# A nanobody against Clostridium thioredoxin

A tryptophan just ahead of the paired cysteines was the landmark of this site on Clostridium thioredoxin, a small redox protein.

Target: MIHLEEKDFDNEVRNYDGVVLIDFWATWCAPCKMIAPIVEALSKEITEVKFAKVDVDKNPAIANEFKIASIPTLKIFKAGEVVDTLVGFRPKEEIEALIRKHL

Starting nanobody: QVQLVESGGGLVQAGGSLRLSCTASGYTGSIEPMAWYRQAPGKERELVAAITRGGDTKYADSVKGRFTISRDNTKNTVSLQMDSLKPEDTAVYYCNAAVFDEEYLAFILFWGQGTQVTVSS

In silico complex, binder last:
């Protein structure tokens, strides 16, 4: 699990050819804390995907660029482009299915 | 439907003070958290200060000791007292709030229109 900041975002996401799942979250967000262990478990099971987190309070520029209007939001990137978005708390099976759709 | 209305911006000389206020309307539940962000010309938007309903505060390092965030939970108003202002504090200041949505199990983020603060030397 990679904790992204603005300085890392280009290399880890924009210039990365593979699939990245990004978890947009904040420390005060209870449903974000509920989804976090699910995303962590998936990161150990789906090793062909890069899993990352962005704290929207610490990285408002990234959150603004990708128009994060709610949290938690999961965004799937492929070759640097957003290919899917999932808003709110979802069960593991739904998140996994969305990820595998892009593999 | 939540609406955030900012006030209190303006022109002030360096070393002076301003007090920003933001009131959330159209919501009868709890709002958590409330915050102030700013964006200076040519720069990215940054967090200035945040406050929870319980009164826990967070500040950017650049404003610690000079700015004080407070909130009135009965009026859903957040205020930012800005003392010892510097030209570097010149920016548009935005109120931000998060409201829980039970349908999506998510916090929806709301932004005000922004209020200009200009600090002259």
């Amino acid at each position: 699990m990679i904790h992204l900041e603005e300085k890392d975002f280009d290399n880890e996401v924009r210039n990365y050819d593979g699939v990245v799942l990004i978890d947009f979250w904040a420390t005060w967000c209870a449903p974000c804390k509920m989804i976090a262990p699910i995303v962590e478990a998936l990161s150990k099971e789906i090793t062909e995907v890069k899993f990352a987190k962005v704290d929207v309070d610490k990285n408002p520029a990234i959150a603004n660029e990708f128009k994060i209007a709610s949290i938690p939001t999961l965004k799937i990137f492929k070759a640097g482009e957003v290919v899917d978005t999932l808003v709110g708390f979802r069960p593991k099976e739904e998140i996994e299915a969305l990820i595998r759709k892009h593999l | 439907q939540v609406q955030l209305v900012e006030s209190g911006g303006g022109l002030v000389q360096a070393g002076g003070s301003l007090r920003l206020s933001c009131t959330a309307s159209g919501y009868t539940g709890s709002i958590e958290p409330m915050a102030w962000y700013r964006q200076a010309p040519g720069k990215e938007r940054e967090l200035v200060a945040a406050i929870t309903r319980g009164g826990d505060t967070k500040y950017a390092d650049s404003v610690k000791g000079r700015f004080t965030i407070s909130r009135d939970n009965t009026k859903n108003t957040v205020s930012l007292q800005m003392d010892s202002l510097k030209p570097e504090d010149t920016a548009v200041y935005y109120c931000n709030a998060a409201v829980f949505d039970e349908e999506y199990l998510a916090f929806i983020l709301f932004w005000g229109q922004g209020t200009q603060v200009t600090v002259s030397s």

All structures and binding changes here were computed, not measured. Numbering runs sequentially along each chain, without an antibody scheme.

Initially, binder P33, A98, F107 and L109 lay against that tryptophan, W28. The binder's CDR3 loop made backbone hydrogen bonds to target A69, I71 and F89, while its framework reached target D57, P60 and A61. Each variant was built on the baseline, the best design so far, and was discarded unless it replaced that baseline.

## CDR3 and the rim of W28

Computationally, the binder carrying F107→L/L109→Y bound less favorably than the baseline. Both positions kept their backbone bonds, and Y109 added contact with target I71. However, L107 touched only target W28 and C29, whereas phenylalanine had also covered P31. Losing a flat ring against that proline may have outweighed the gain.

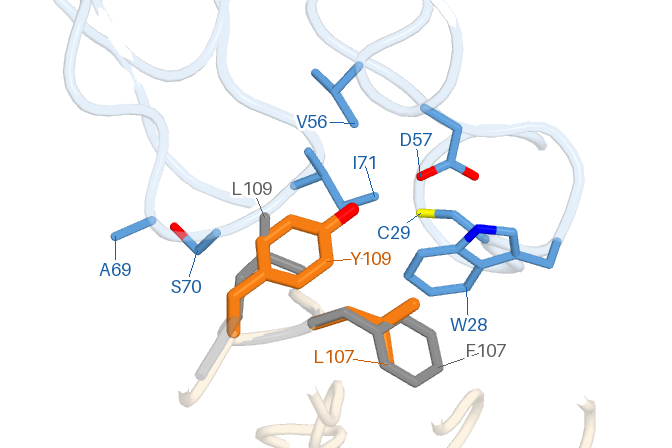
F107→L/L109→Y near target W28, C29, A69 and I71, with old side chains gray, new ones orange and target residues blue. Throughout, dashed lines are the polar contacts of just the one model drawn; the text goes by what most predictions agree on, which may be fewer bonds.

Variant T52→L/Y104→I showed a predicted gain in affinity and became the baseline. In CDR2, T52 had made no lasting contact, but the longer, nonpolar leucine reached target W28. I104 kept the backbone bond to target F89. Burying more tryptophan surface plausibly helped, although the mutations were not separated.

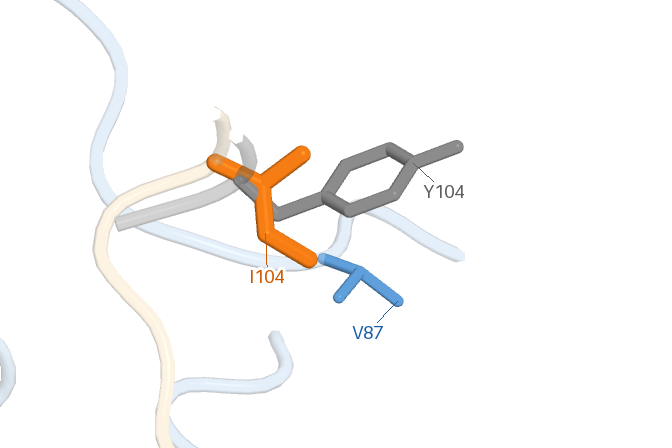
Y104→I beside target V87.

A106→Q/I108→P was predicted to weaken the interaction. Binder A106 had only grazed target P31, I71, P72, V87 and G88. Glutamine hydrogen-bonded to target S70, as did the backbone of binder F107, while position 108 stayed peripheral. Added bonds did not explain a loss; glutamine's bulk or proline's rigidity may have strained the loop.

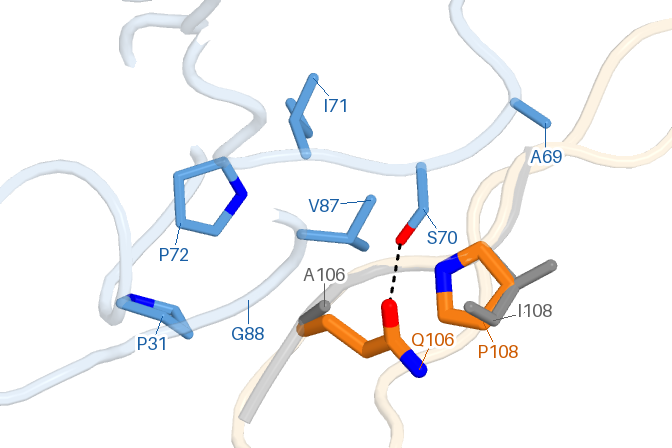
A106→Q/I108→P near target P31, S70, I71 and P72.

The computed effect of L105→A/L109→E on affinity was severely detrimental, and no reliable complex emerged. The leucines had rested against target F89 and A69, respectively. Alanine offered less nonpolar surface, and glutamate probably brought charge to a spot poorly suited to it.

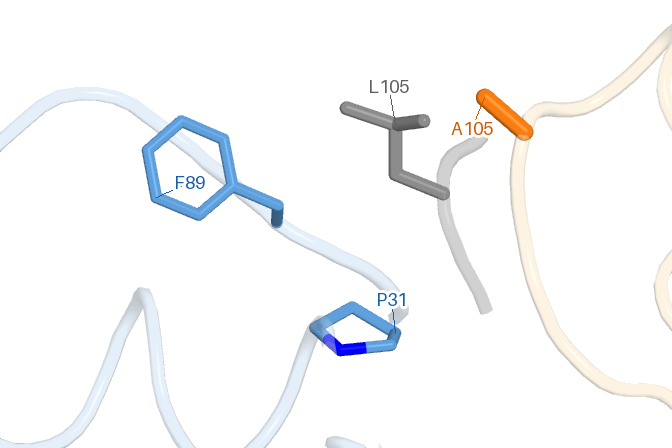
L105→A near target P31 and F89, with the variant laid onto the earlier pose.

The I31→L/P33→N/L105→F variant was predicted to engage the target more strongly, and it became the baseline. Binder position 31 still made no steady contact, and N33 lay on target W28 as proline had. F105 kept leucine's packing and backbone bond with target F89, while binder L109 gained target I71. Pairing aromatic rings may have helped, but no single mutation could be credited.

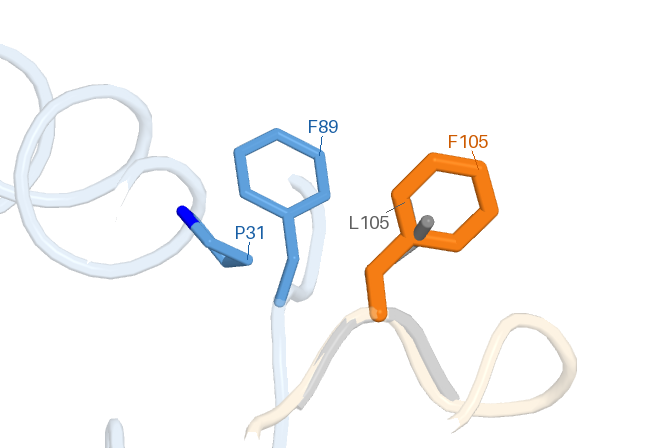
L105→F beside target P31 and F89.

## The surface around target A69, I71 and P72

In the N33→V/A106→L/L109→G variant, the modelled interaction was greatly weakened, with no dependable pose. Binder N33 had touched target W28, and L109 had covered target A69 and I71. Glycine removed that cover and probably loosened the backbone, while leucine at 106 may have crowded target P31 and P72.

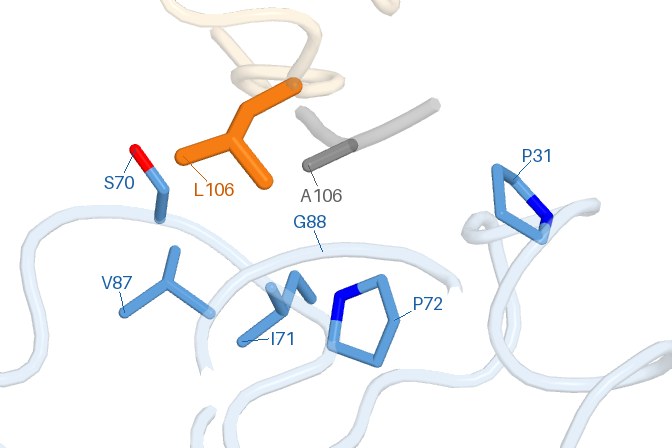
A106→L among target P31, I71, P72 and G88.

Computationally, the binder carrying A106→V/F107→L/L109→D bound far less favorably, again without a trustworthy pose. It put a branched residue where alanine had skimmed the target, removed the ring lying on target W28, C29 and P31, and placed an acid at the A69/I71 contact. Burying a carboxylate is costly, though any of these changes could have contributed.

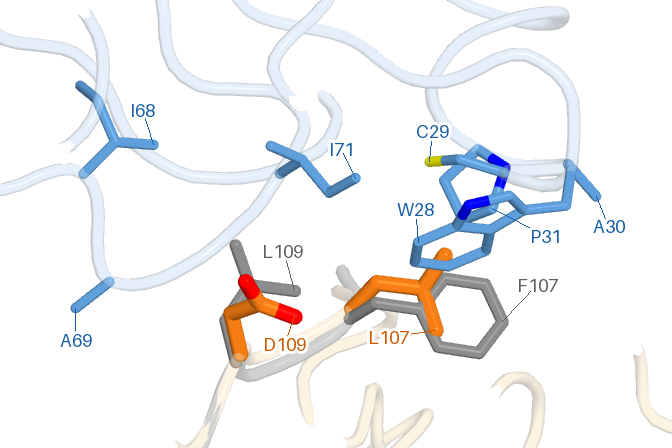
F107→L/L109→D near target W28, P31, A69 and I71, with the variant laid onto the earlier pose.

Variant N33→A/F105→M/L109→F showed essentially no change in predicted affinity, so the baseline stayed. A33 still touched target W28, M105 added target M34 to its F89 contact, and F109 extended to target W28 and S70. Meanwhile, binder Y37 lost target D57 and P60, and binder E44 lost A61. Gains in the loop may have been offset at the framework.

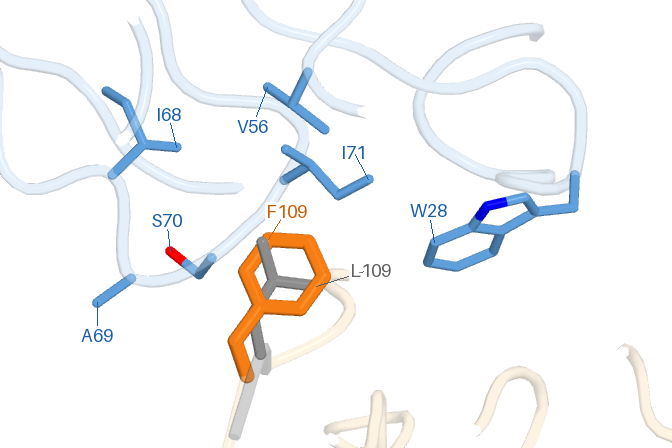
L109→F against target W28, A69, S70 and I71.

## Target D57 and the P31 face

N33→K/A106→G was predicted to strengthen the interaction and was carried forward. Lysine kept asparagine's contact with target W28 and added a salt bridge to target D57, its long hydrocarbon stem and charged tip suiting those neighbors. G106 still brushed target P31, I71 and P72. Binder I104 gained target V87, although F100 slipped from target P31 and F105 lost its backbone bond to target F89. The salt bridge was a likely contributor, but glycine may also have let the loop settle.

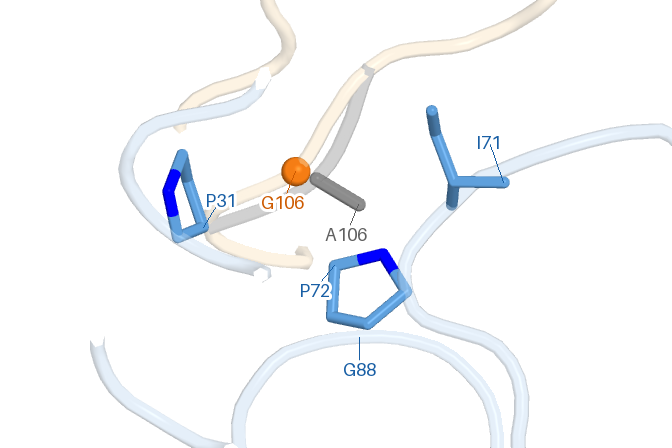
A106→G near target P31, I71, P72 and G88.

The computed effect of F105→W/F107→L/I108→N was detrimental. W105 kept phenylalanine's packing on target P31, M34 and F89 and restored the backbone bond, while N108 hydrogen-bonded to target S70. Binder R45 and F100 also gained contacts. However, L107 exchanged target P31 for I71, binder E32 left target W28, and I104 left V87. Those packing losses may have mattered more than the new bonds.

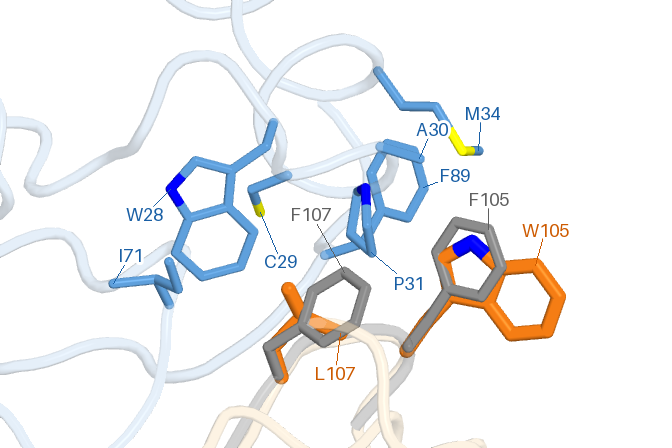
F105→W/F107→L near target W28, P31, M34 and F89.

The E32→D/F100→W variant was predicted to engage the target less strongly. W100 settled on target P31, which phenylalanine had only grazed, but D32 lost glutamate's contact with target W28. Aspartate is one methylene shorter and probably could not reach.

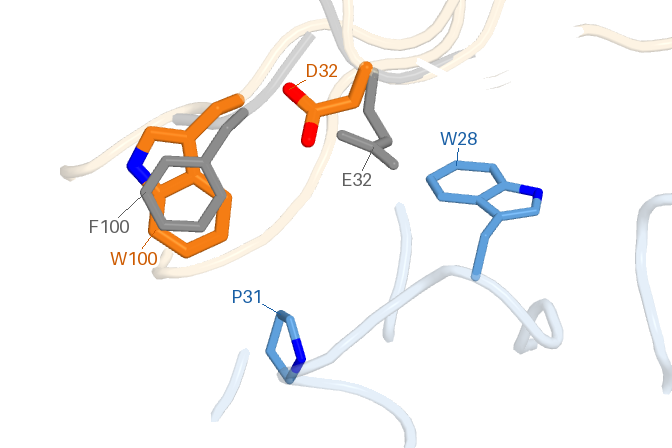
E32→D/F100→W beside target W28 and P31.

In the K33→N/G54→S/E102→P variant, the modelled interaction was weakened. N33 stayed on target W28 but lacked the salt bridge to D57. Binder positions 54 and 102 made no steady contact before or after, so the missing charge was the simplest explanation, though altered loop shape remained possible.

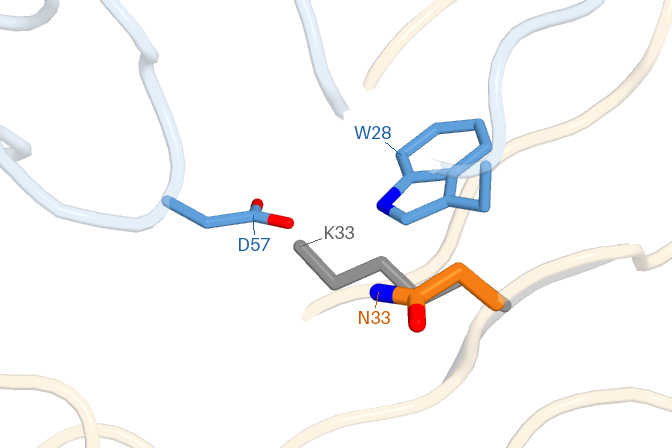
K33→N beside target W28 and D57.

Computationally, the binder carrying K33→N/F105→N/I108→V bound less favorably. The bridge to target D57 disappeared again, and the smaller, polar N105 kept target P31 and F89 but lost M34. V108 remained peripheral, and binder L109 gained target W28. Both the lost charge and the thinner nonpolar cover probably counted.

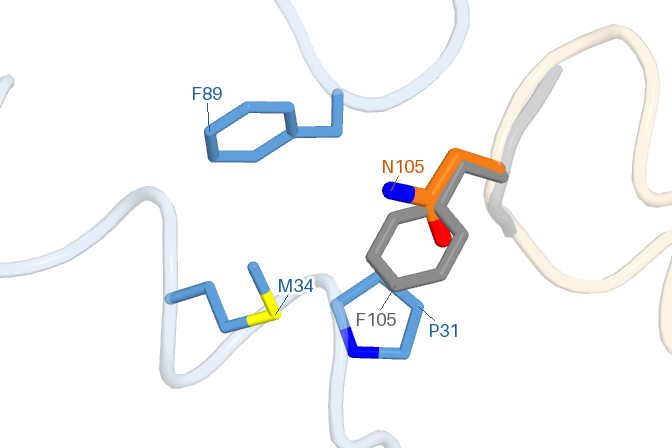
F105→N near target P31, M34 and F89.

## The binder residues surrounding target W28

Variant L52→Y/L109→V showed a large predicted loss in affinity. Y52 still lay on target W28, V109 retained leucine's packing and backbone bond with target A69, and binder F105 regained its bond to target F89. The contacts did not explain the loss; tyrosine's bulk and valine's shorter, branched shape were both candidates.

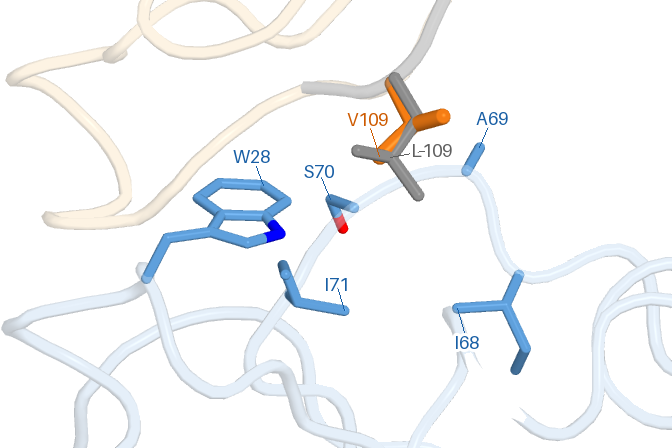
L109→V near target W28, A69 and I71.

K33→Y/F100→M/F107→Y was predicted to weaken the interaction. Y33 stayed on target W28 but replaced the D57 salt bridge with a neutral hydrogen bond, and binder E32 lost W28. Y107 preserved phenylalanine's contacts, M100 reached target P31, and binder I104 and F105 gained contacts with target G88 and F89. These additions apparently did not make up for the losses.

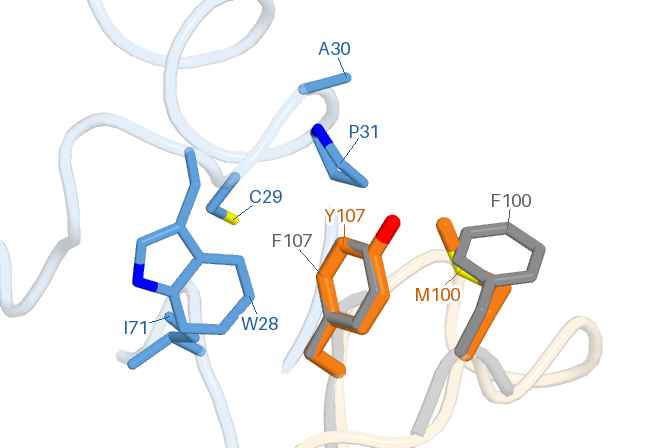
F100→M/F107→Y near target W28, C29 and P31.

The computed effect of K33→D/L109→T was severely detrimental, leaving no reliable pose. Aspartate replaced the partner of target D57 with a like charge, probably causing repulsion. Threonine put a short, polar side chain where leucine had rested on target A69.

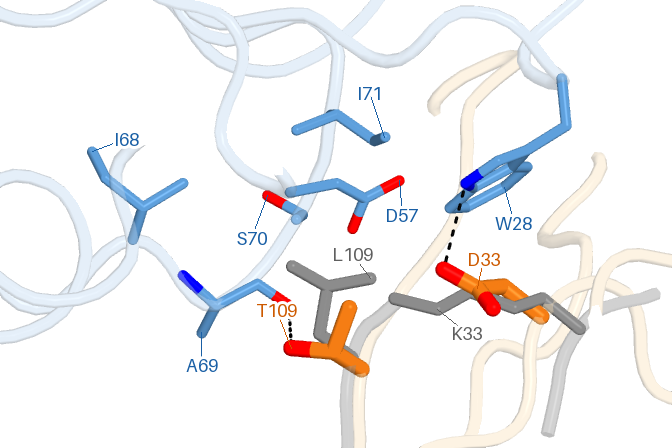
K33→D/L109→T near target W28, D57 and A69.

## The whole interface

The best design carried I31→L/P33→K/T52→L/Y104→I/L105→F/A106→G. It was predicted to bind far better than the starting nanobody, with a confidently modelled interface.

Final nanobody: QVQLVESGGGLVQAGGSLRLSCTASGYTGSLEKMAWYRQAPGKERELVAAILRGGDTKYADSVKGRFTISRDNTKNTVSLQMDSLKPEDTAVYYCNAAVFDEEIFGFILFWGQGTQVTVSS

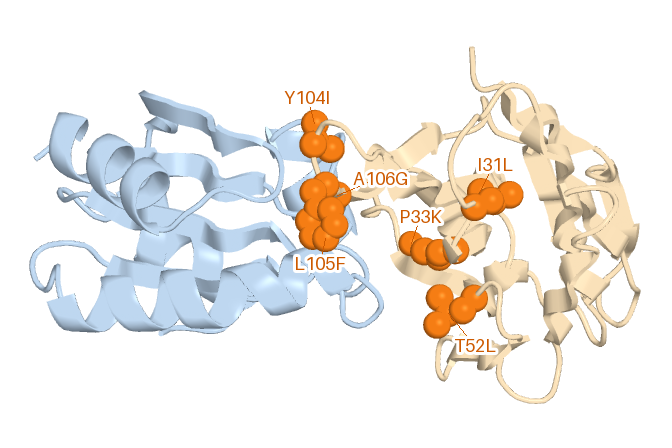
The final complex, with the target pale blue, the binder pale orange and side chains that differ from the start as orange spheres.

The predictions favored surrounding target W28 with binder E32, K33, L52, A98 and F107, with lysine at 33 also pairing with target D57. They favored phenylalanine at 107 across target C29 and P31, and a large nonpolar residue at 105 against target P31, M34 and F89. Position 109 suited leucine, with phenylalanine apparently tolerated, and 106 suited glycine or alanine. Backbone bonds from binder 104, 107 and 109 to target F89, I71 and A69 held CDR3, while framework Y37 and E44 supported the other side.

The changes to avoid, each inferred from combined mutations, were short or acidic residues at 109, bulk at 106, leucine at 107, a shorter side chain at 32 and loss of the positive charge at 33. Extra hydrogen bonds to target S70 did not bring better predicted binding.